Mutating a nanobody against a clostridial winged helix regulator

The starting design is a 125-residue nanobody modelled against helices and adjoining loops of a winged helix family transcriptional regulator from Clostridia.

Target sequence: MRLYVYKLVTTFLYNGVKEVNIVAENKVELGGVLVDFSARRVFVGGEEIRLMPQEFNLLMVLIKYHDCALSREKLLQLAWGYTYAGDTRTVDVHIQKLRQKLGLEKTIQTVFKLGYRLNADI

Starting nanobody: EVQLVESGGGLVQPGGSLRLSCAASGVTEDIVITGWFRQAPGKGREFVATHQTIFGYERTNYADSVKGRFTISRDNAGNSVYLQMNSLRAEDTAVYYCLFDGFSRDSEELFKPYWGQGTQVTVSS

Predicted complex (target, then binder):
């Protein structure tokens, strides 16, 4: 299982001239899940899976900070907003929804006493 | 050495406008959140606005007291953050501090906030 996030590095202006530019990657694949960042769409086995906006926001945070254990408080801050005053248990509910909807139970790990981590190699 | 330099504060009449700027230098971390906080005399530091970008998706948040009057923005390089303050009121009088929250995958602390020294905004007739 591999997570790739890369910039698109080539733009061609064809007519006998080749230009190489950095190109932003708008998609990532992990664990059979394809995430399209710009369209905010998610697919499993080619089938689109509907995520609620906060589920998608949380997924993006986990992908951006892959392989780092993030506290529930930091996840709230990054995914809900810097000063969001909601219950940290909201994070737990959304993590469970992501695991179930996307089949990421092994990829999104609970890190005891720390929070959650997305393992890019699983 | 990390340095955050605020500018653009000053004295303005009610209903007036100011634009605050904050320029960061010496930051080697990936800047994940930028923002503005303020502190009026005798009060605690209060959230004003934040800006963040995740995979090109931009997200701003505002305190209810400033919505519709203040606008946060960030330059394309991400080294400067701005606060456009319109329709200023006496209660907006405070020292304004910029925030840069940095991420480093290689540090013991993954996230480290940096604060500016503050710029005074005074709204008075």
């Amino acid at each position: 299982m591999r997570l790739y996030v890369y910039k698109l590095v080539t733009t061609f202006l064809y007519n006998g001239v080749k230009e190489v530019n950095i190109v932003a990657e708008n998609k990532v694949e992990l664990g059979g899940v394809l995430v399209d960042f710009s369209a905010r769409r998610v697919f499993v086995g080619g089938e689109e899976i509907r995520l609620m906006p906060q589920e998608f926001n949380l997924l993006m945070v986990l992908i951006k900070y892959h392989d780092c254990a993030l506290s529930r408080e930091k996840l709230l801050q990054l995914a809900w907003g810097y000063t969001y005053a909601g219950d940290t248990r909201t994070v737990d509910v959304h993590i469970q929804k992501l695991r179930q909807k996307l089949g990421l139970e092994k990829t999104i790990q609970t890190v005891f006493k720390l929070g959650y981590r997305l393992n890019a190699d699983i | 050495e990390v340095q955050l330099v605020e500018s653009g504060g000053g004295l303005v009449q009610p209903g007036g406008s100011l634009r605050l700027s904050c320029a960061a230098s010496g930051v080697t971390e990936d800047i994940v959140i930028t923002g503005w906080f303020r502190q009026a005399p005798g009060k605690g530091r209060e959230f004003v606005a934040t800006h963040q970008t995740i995979f090109g998706y931009e997200r701003t948040n505002y305190a209810d007291s400033v919505k519709g009057r203040f606008t946060i923005s960030r330059d394309n390089a991400g080294n400067s953050v701005y606060l456009q303050m319109n329709s200023l009121r006496a209660e907006d009088t405070a020292v304004y501090y910029c925030l840069f929250d940095g991420f480093s995958r290689d540090s013991e602390e993954l996230f480290k906030p940096y604060w500016g020294q503050g710029t005074q905004v005074t709204v008075s007739s």

Numbering runs sequentially along each chain, with no antibody scheme. All structures and changes in binding here are computed, not measured.

The binder's CDR2 lays I54 and F55 against target M60 and K64, with F55 also reaching target F37 and I63. In CDR3, F103 and F111 flank target Y65, and D101 forms a salt bridge with target K74. Binder I33, F37, T50 and L99 surround target Y82. This design is the first baseline, and each variant is built on the best design so far.

1. The first variant carries D30E, T34V and Y57L. In CDR1, D30 grazes target K64 and T34 has no lasting contact, while Y57 in CDR2 rests on target R40. This variant should, by prediction, bind more tightly than the baseline, and all three mutations carry forward. E30 forms a salt bridge with target K64, plausibly thanks to its extra methylene, and L57 finds a hydrophobic partner in target F37. V34 stays out of contact. Binder F47 gains target Y82, while the T53 backbone loses its hydrogen bond to target K64. No single mutation can take the credit.

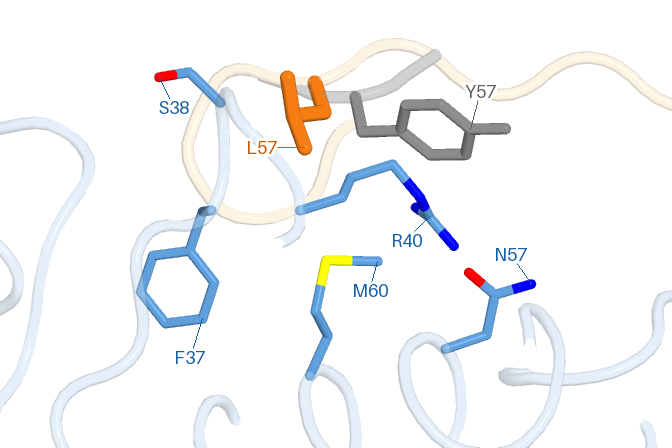
Y57L near target F37, R40 and M60, with the old side chain gray, the new one orange and target residues blue. Throughout, dashed lines are the polar contacts of just the one model drawn; the discussion ignores those that don't recur across predictions.

2. D101W and F111I both alter CDR3. D101 pairs with target K74 and hydrogen-bonds to target Y82, and F111 lies among target Y65, L70, K74 and L78. The variant's predicted grip is far looser than before, so the baseline stays. No reliable bound arrangement emerges. Crowding by tryptophan and loss of the phenylalanine ring are both possible causes.

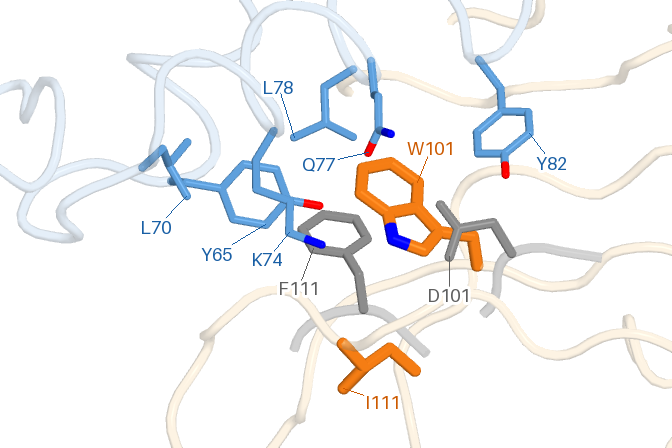
D101W and F111I with target Y65, L70, K74, L78 and Y82.

3. T50I changes a CDR2 threonine that sits against target Y82. The sequence containing T50I is predicted to bind much more loosely and is dropped. I50 still meets the tyrosine, but binder F47 loses it, and binder I33 loses target L78. The larger side chain probably disturbs its neighbours in a snug site.

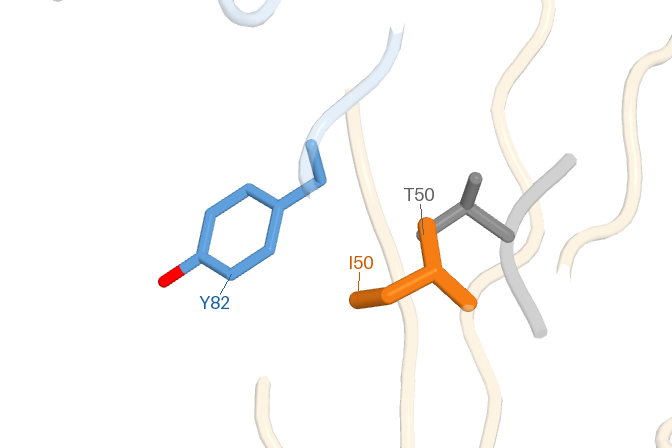
T50I beside target Y82.

4. F55S in CDR2 comes with D101R and R105I in CDR3. F55 contacts target F37, M60, I63 and K64, and D101 engages target K74 and Y82. R105 leans on target C68 and hydrogen-bonds to the target backbone at K64 and H66. Once these mutations are introduced, the modelled interaction weakens greatly, and the baseline stands. The binder cannot be placed with confidence. Lost ring packing, a positive charge beside a lysine and lost hydrogen bonds could each contribute.

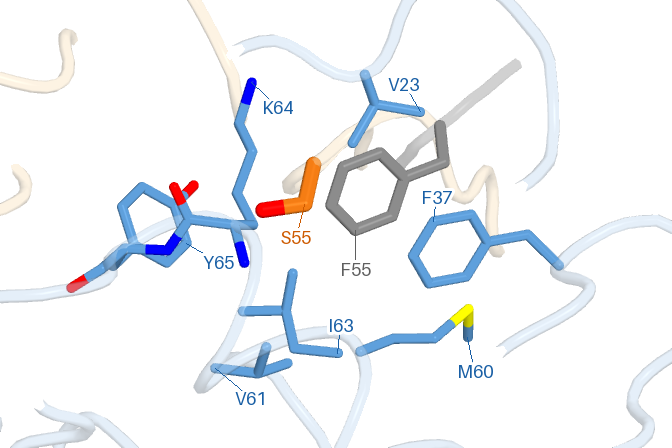
F55S overlaid on the baseline pose, with target F37, M60, I63 and K64.

5. F103L and L110I are hydrophobic swaps in CDR3, where F103 spans target Y65 and C68 and L110 also touches that cysteine. This variant is expected to bind far less tightly than the baseline and is set aside. L103 keeps only target Y65, I110 merely brushes target C68, and binder F55 loses target M60. Covering the cysteine seems to depend on shape as well as hydrophobicity.

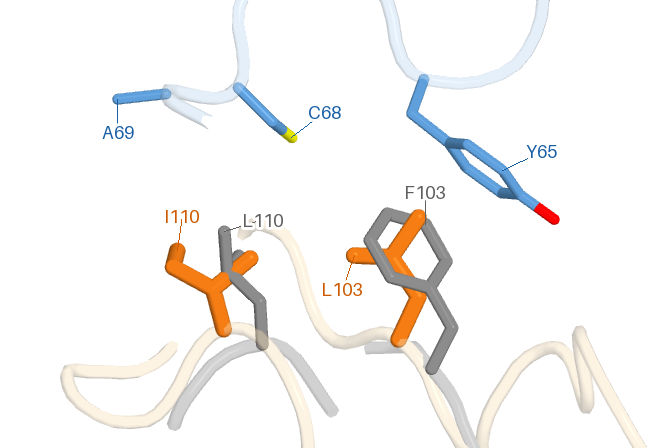
L110I and F103L with target Y65, C68 and A69.

6. V32F in CDR1 joins L99W and F103I in CDR3. V32 touches target Y65, L99 target Y82, and F103 target Y65 and C68. The computed grip is much looser than before, and none of the three is kept. Each new residue still meets its tyrosine, but I103 misses target C68. Binder I33, T50 and F55 also lose target L78, Y82 and M60, respectively. The two enlarged side chains may wedge the surfaces apart.

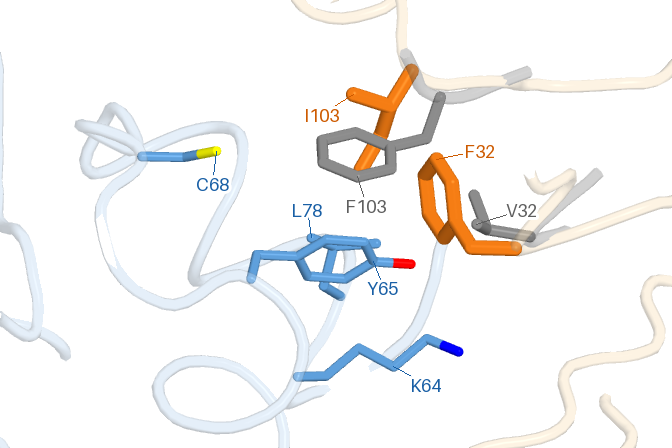
F103I and V32F with target K64, Y65, C68 and L78.

7. V32L and I33T in CDR1 are combined with R105L. V32 rests on target Y65, I33 on target L78 and Y82, and R105 on target C68 while bonding to the nearby target backbone. The sequence containing them is predicted to bind far more loosely and is discarded. There is no dependable structure to inspect, but threonine offers less hydrophobic surface than isoleucine, and leucine cannot replace arginine's hydrogen bonds. Either might matter.

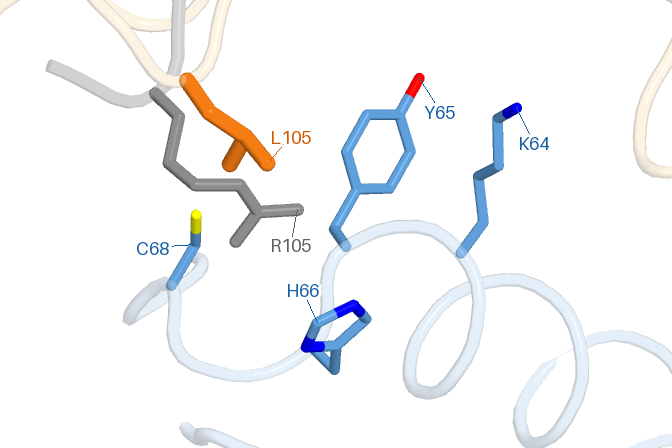
R105L with target K64, Y65, H66 and C68.

8. V32A and D101L replace the valine on target Y65 and the aspartate bonded to target K74 and Y82. Once they are introduced, the predicted interaction strengthens, and this variant becomes the baseline. A32 only skims target Y65, and L101 only skims target K74 and Y82, so contacts do not explain the gain. Perhaps stripping water from the aspartate costs more than its salt bridge repays, though neither mutation is tested alone.

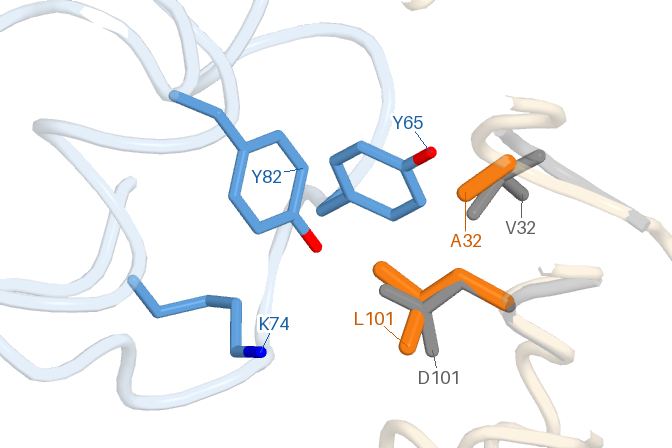
D101L and V32A with target Y65, K74 and Y82.

9. F103G removes the CDR3 ring lying across target Y65 and C68. The F103G variant should bind less tightly than the baseline, as modelled, and is not kept. G103 hardly reaches target Y65, and binder R105 loses its packing against target C68. Binder L110 picks up target Y65, which may partly make up for the missing ring.

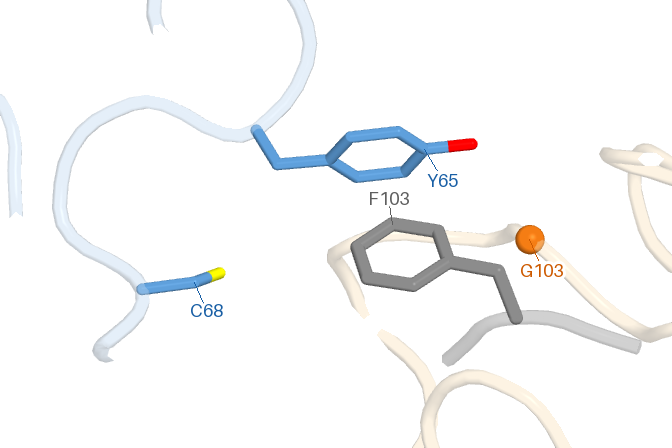
F103G with target Y65 and C68.

10. F55I puts a branched aliphatic residue in place of the CDR2 ring contacting target F37, M60, I63 and K64. The variant's predicted grip is far looser than before, leaving the baseline unchanged. I55 retains only target F37. Binder G56 and L57 gain contacts with target R40 and N57, but binder F47, I54 and R59 lose theirs with target Y82, M60 and L78, respectively. Isoleucine apparently lacks the reach to span this patch.

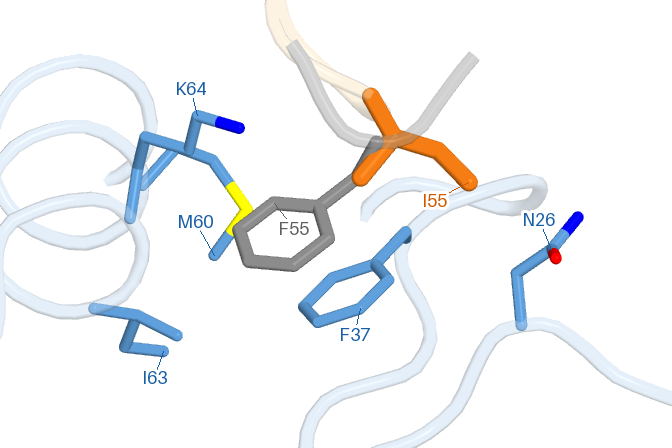
F55I with target N26, F37, M60, I63 and K64.

11. F55N and F103L replace that same CDR2 ring and the one on target Y65 and C68. The sequence containing both is computed to bind much more loosely and is dropped. The modelling settles on no trustworthy placement. A small polar amide probably suits the largely hydrophobic patch poorly, though F103L may share the blame.

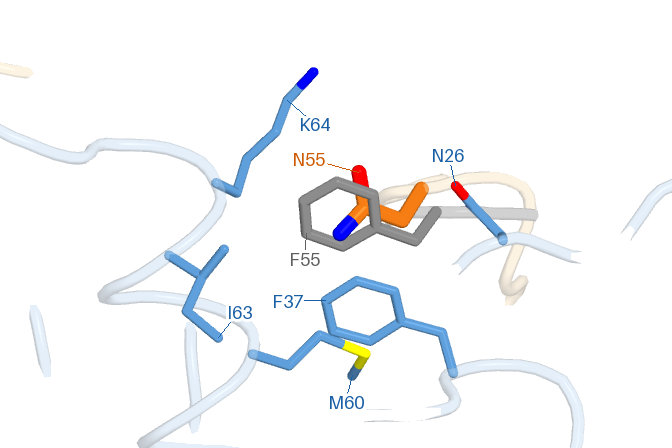
F55N overlaid on the baseline pose, with target F37, M60, I63 and K64.

12. F55S now comes alone, removing the ring from target F37, M60, I63 and K64. Once it is introduced, the predicted interaction weakens sharply, so F55 stays. The binding geometry is again uncertain. This mutation is enough for a large loss without its companions from variant 4, suggesting that the ring anchors CDR2.

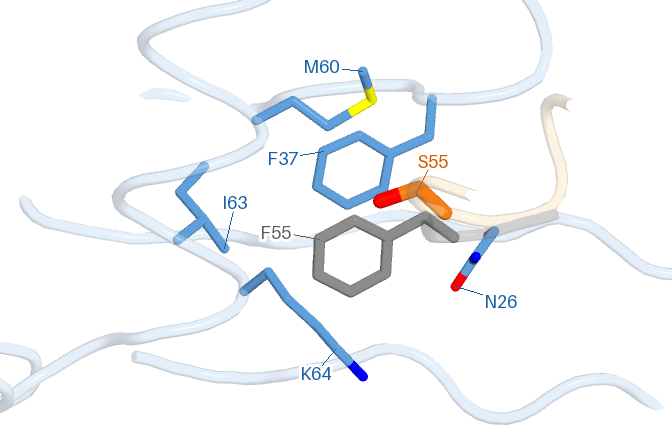
F55S overlaid on the baseline pose, near target N26, F37, M60 and I63.

13. F111Y adds a hydroxyl to the CDR3 ring nestled among target Y65, L70, K74 and L78. The F111Y variant is expected to bind far less tightly than the baseline and is rejected. No convincing complex is found. The pocket likely has no room or hydrogen-bond partner for a polar group at the ring's tip.

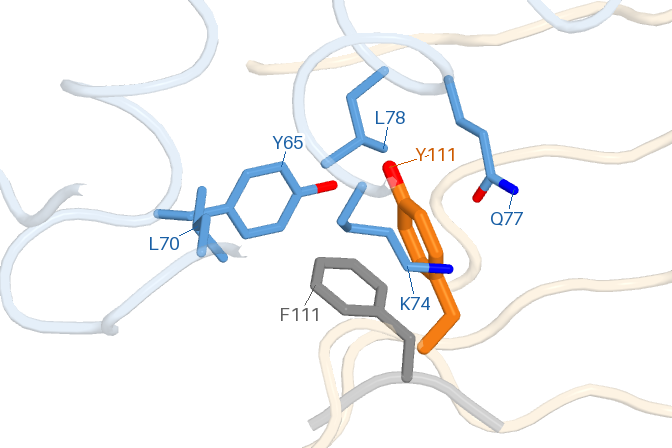
F111Y overlaid on the baseline pose, with target Y65, L70, K74 and L78.

14. P113D changes a proline near the end of CDR3 that makes no consistent target contact. The variant's modelled grip is tighter than before, and it becomes the baseline. D113 makes no consistent contact either. Elsewhere, binder T50 gains a hydrogen bond to the backbone of target G81 and binder N61 meets target T83, while binder L57 loses target M60 and binder R59 loses its bond to target L78. The effect looks indirect, perhaps because the loop settles differently without proline's backbone constraint.

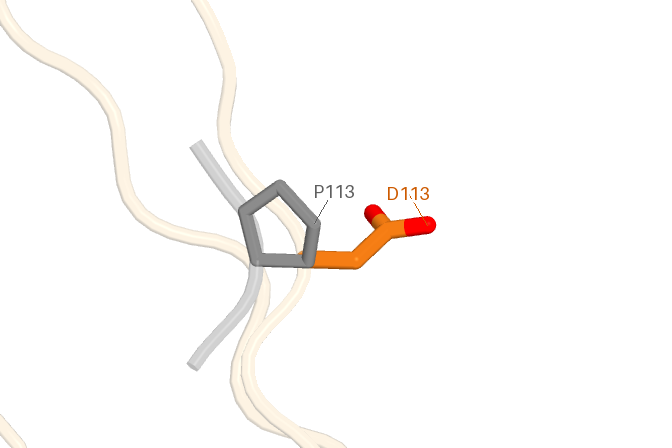
P113D, with no target residue near enough to be drawn.

15. I54V and F55P in CDR2 come with F111I. I54 touches target K64. F55 contacts target F37, I63 and K64, with a hydrogen bond from its backbone to target N26, and F111 fills its pocket. The sequence containing all three is predicted to bind far more loosely and is not kept. The binder shifts, leaving V54 and P55 on target K64 alone and I111 without target Y65 and L78. New bonds from binder D113 to target K74 and Y82 apparently cannot offset the loss of both rings.

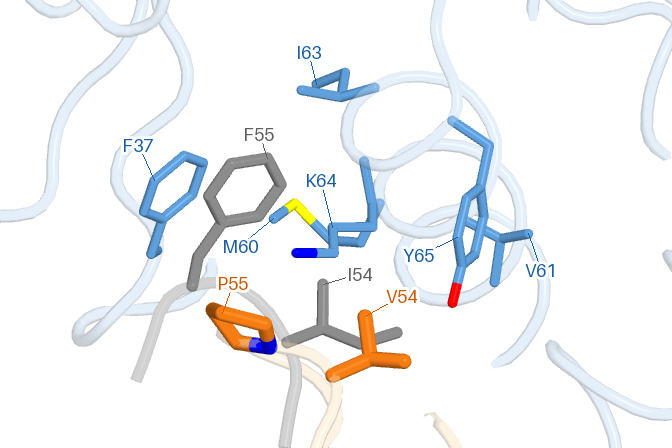
F55P and I54V with target F37, M60, I63 and K64.

16. E30Q, L57G and L101F span all three CDRs. E30 pairs with target K64, L57 rests on target F37, and L101 grazes target K74, L78 and Y82. Once these mutations are introduced, the computed interaction weakens greatly, and the baseline holds. Q30 loses the salt bridge and G57 leaves the target. F101 packs against the residues leucine only grazed, but binder I33, F47 and T50 lose target L78, Y82 and G81, respectively. The added packing seems outweighed by the losses, although the mutations cannot be separated.

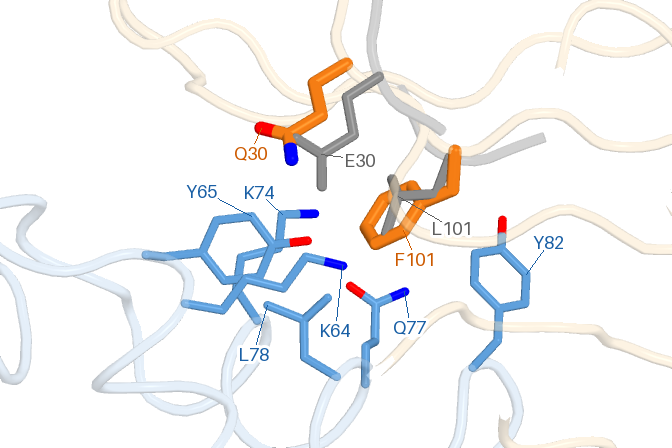
L101F and E30Q with target K64, Y65, K74, L78 and Y82.

17. I54P, F55V and L57V rework CDR2, where I54 touches target K64, F55 target N26, F37, I63 and K64, and L57 target F37. This variant should, by prediction, bind less tightly than the baseline, which stays. P54 has no lasting contact, V55 keeps only target K64, and V57 moves to target M60. The loss is milder than with other F55 replacements, possibly because binder R59 and D113 gain hydrogen bonds to target L78 and Y82.

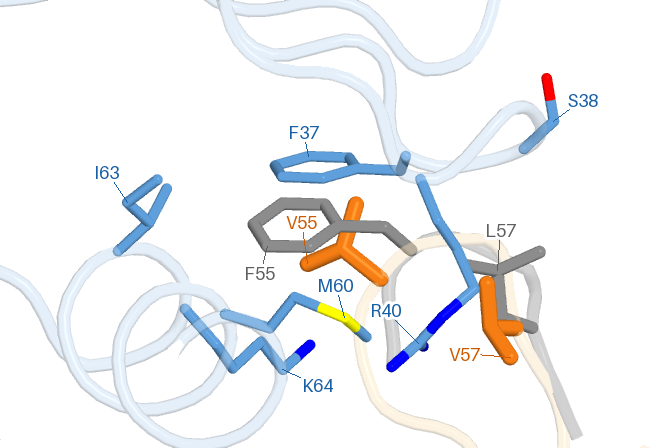
F55V and L57V with target F37, M60, I63 and K64.

The best design overall is variant 14, which carries D30E, V32A, T34V, Y57L, D101L and P113D. It is predicted to bind far more tightly than the start, with a confidently modelled interface.

Final nanobody: EVQLVESGGGLVQPGGSLRLSCAASGVTEEIAIVGWFRQAPGKGREFVATHQTIFGLERTNYADSVKGRFTISRDNAGNSVYLQMNSLRAEDTAVYYCLFLGFSRDSEELFKDYWGQGTQVTVSS

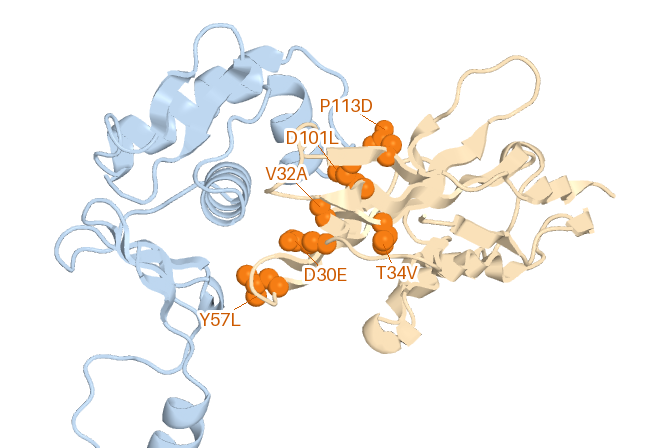
The whole final complex, with the target pale blue, the binder pale orange and side chains that differ from the start as orange spheres.

So what does this target want? The predictions favor phenylalanine at three binder positions: 55 against target F37, I63 and K64, 111 among target Y65, L70, K74 and L78, and 103 across target Y65 and C68. Single mutations support each, and at 111 even an added hydroxyl is costly. Around target Y82, they favor keeping binder I33, F37, F47 and L99, with a small polar threonine at 50.

Combined mutations give less direct support for glutamate at binder position 30 to reach target K64, alanine at 32, leucine at 57 and 101, and arginine at 105 to bond with the target backbone. Aspartate is favored over proline at 113, despite having no steady target contact. The changes to avoid, on these predictions, are shrinking the three rings or making them polar, enlarging position 50 and, more tentatively, putting bulky aromatics at 32, 99 or 101.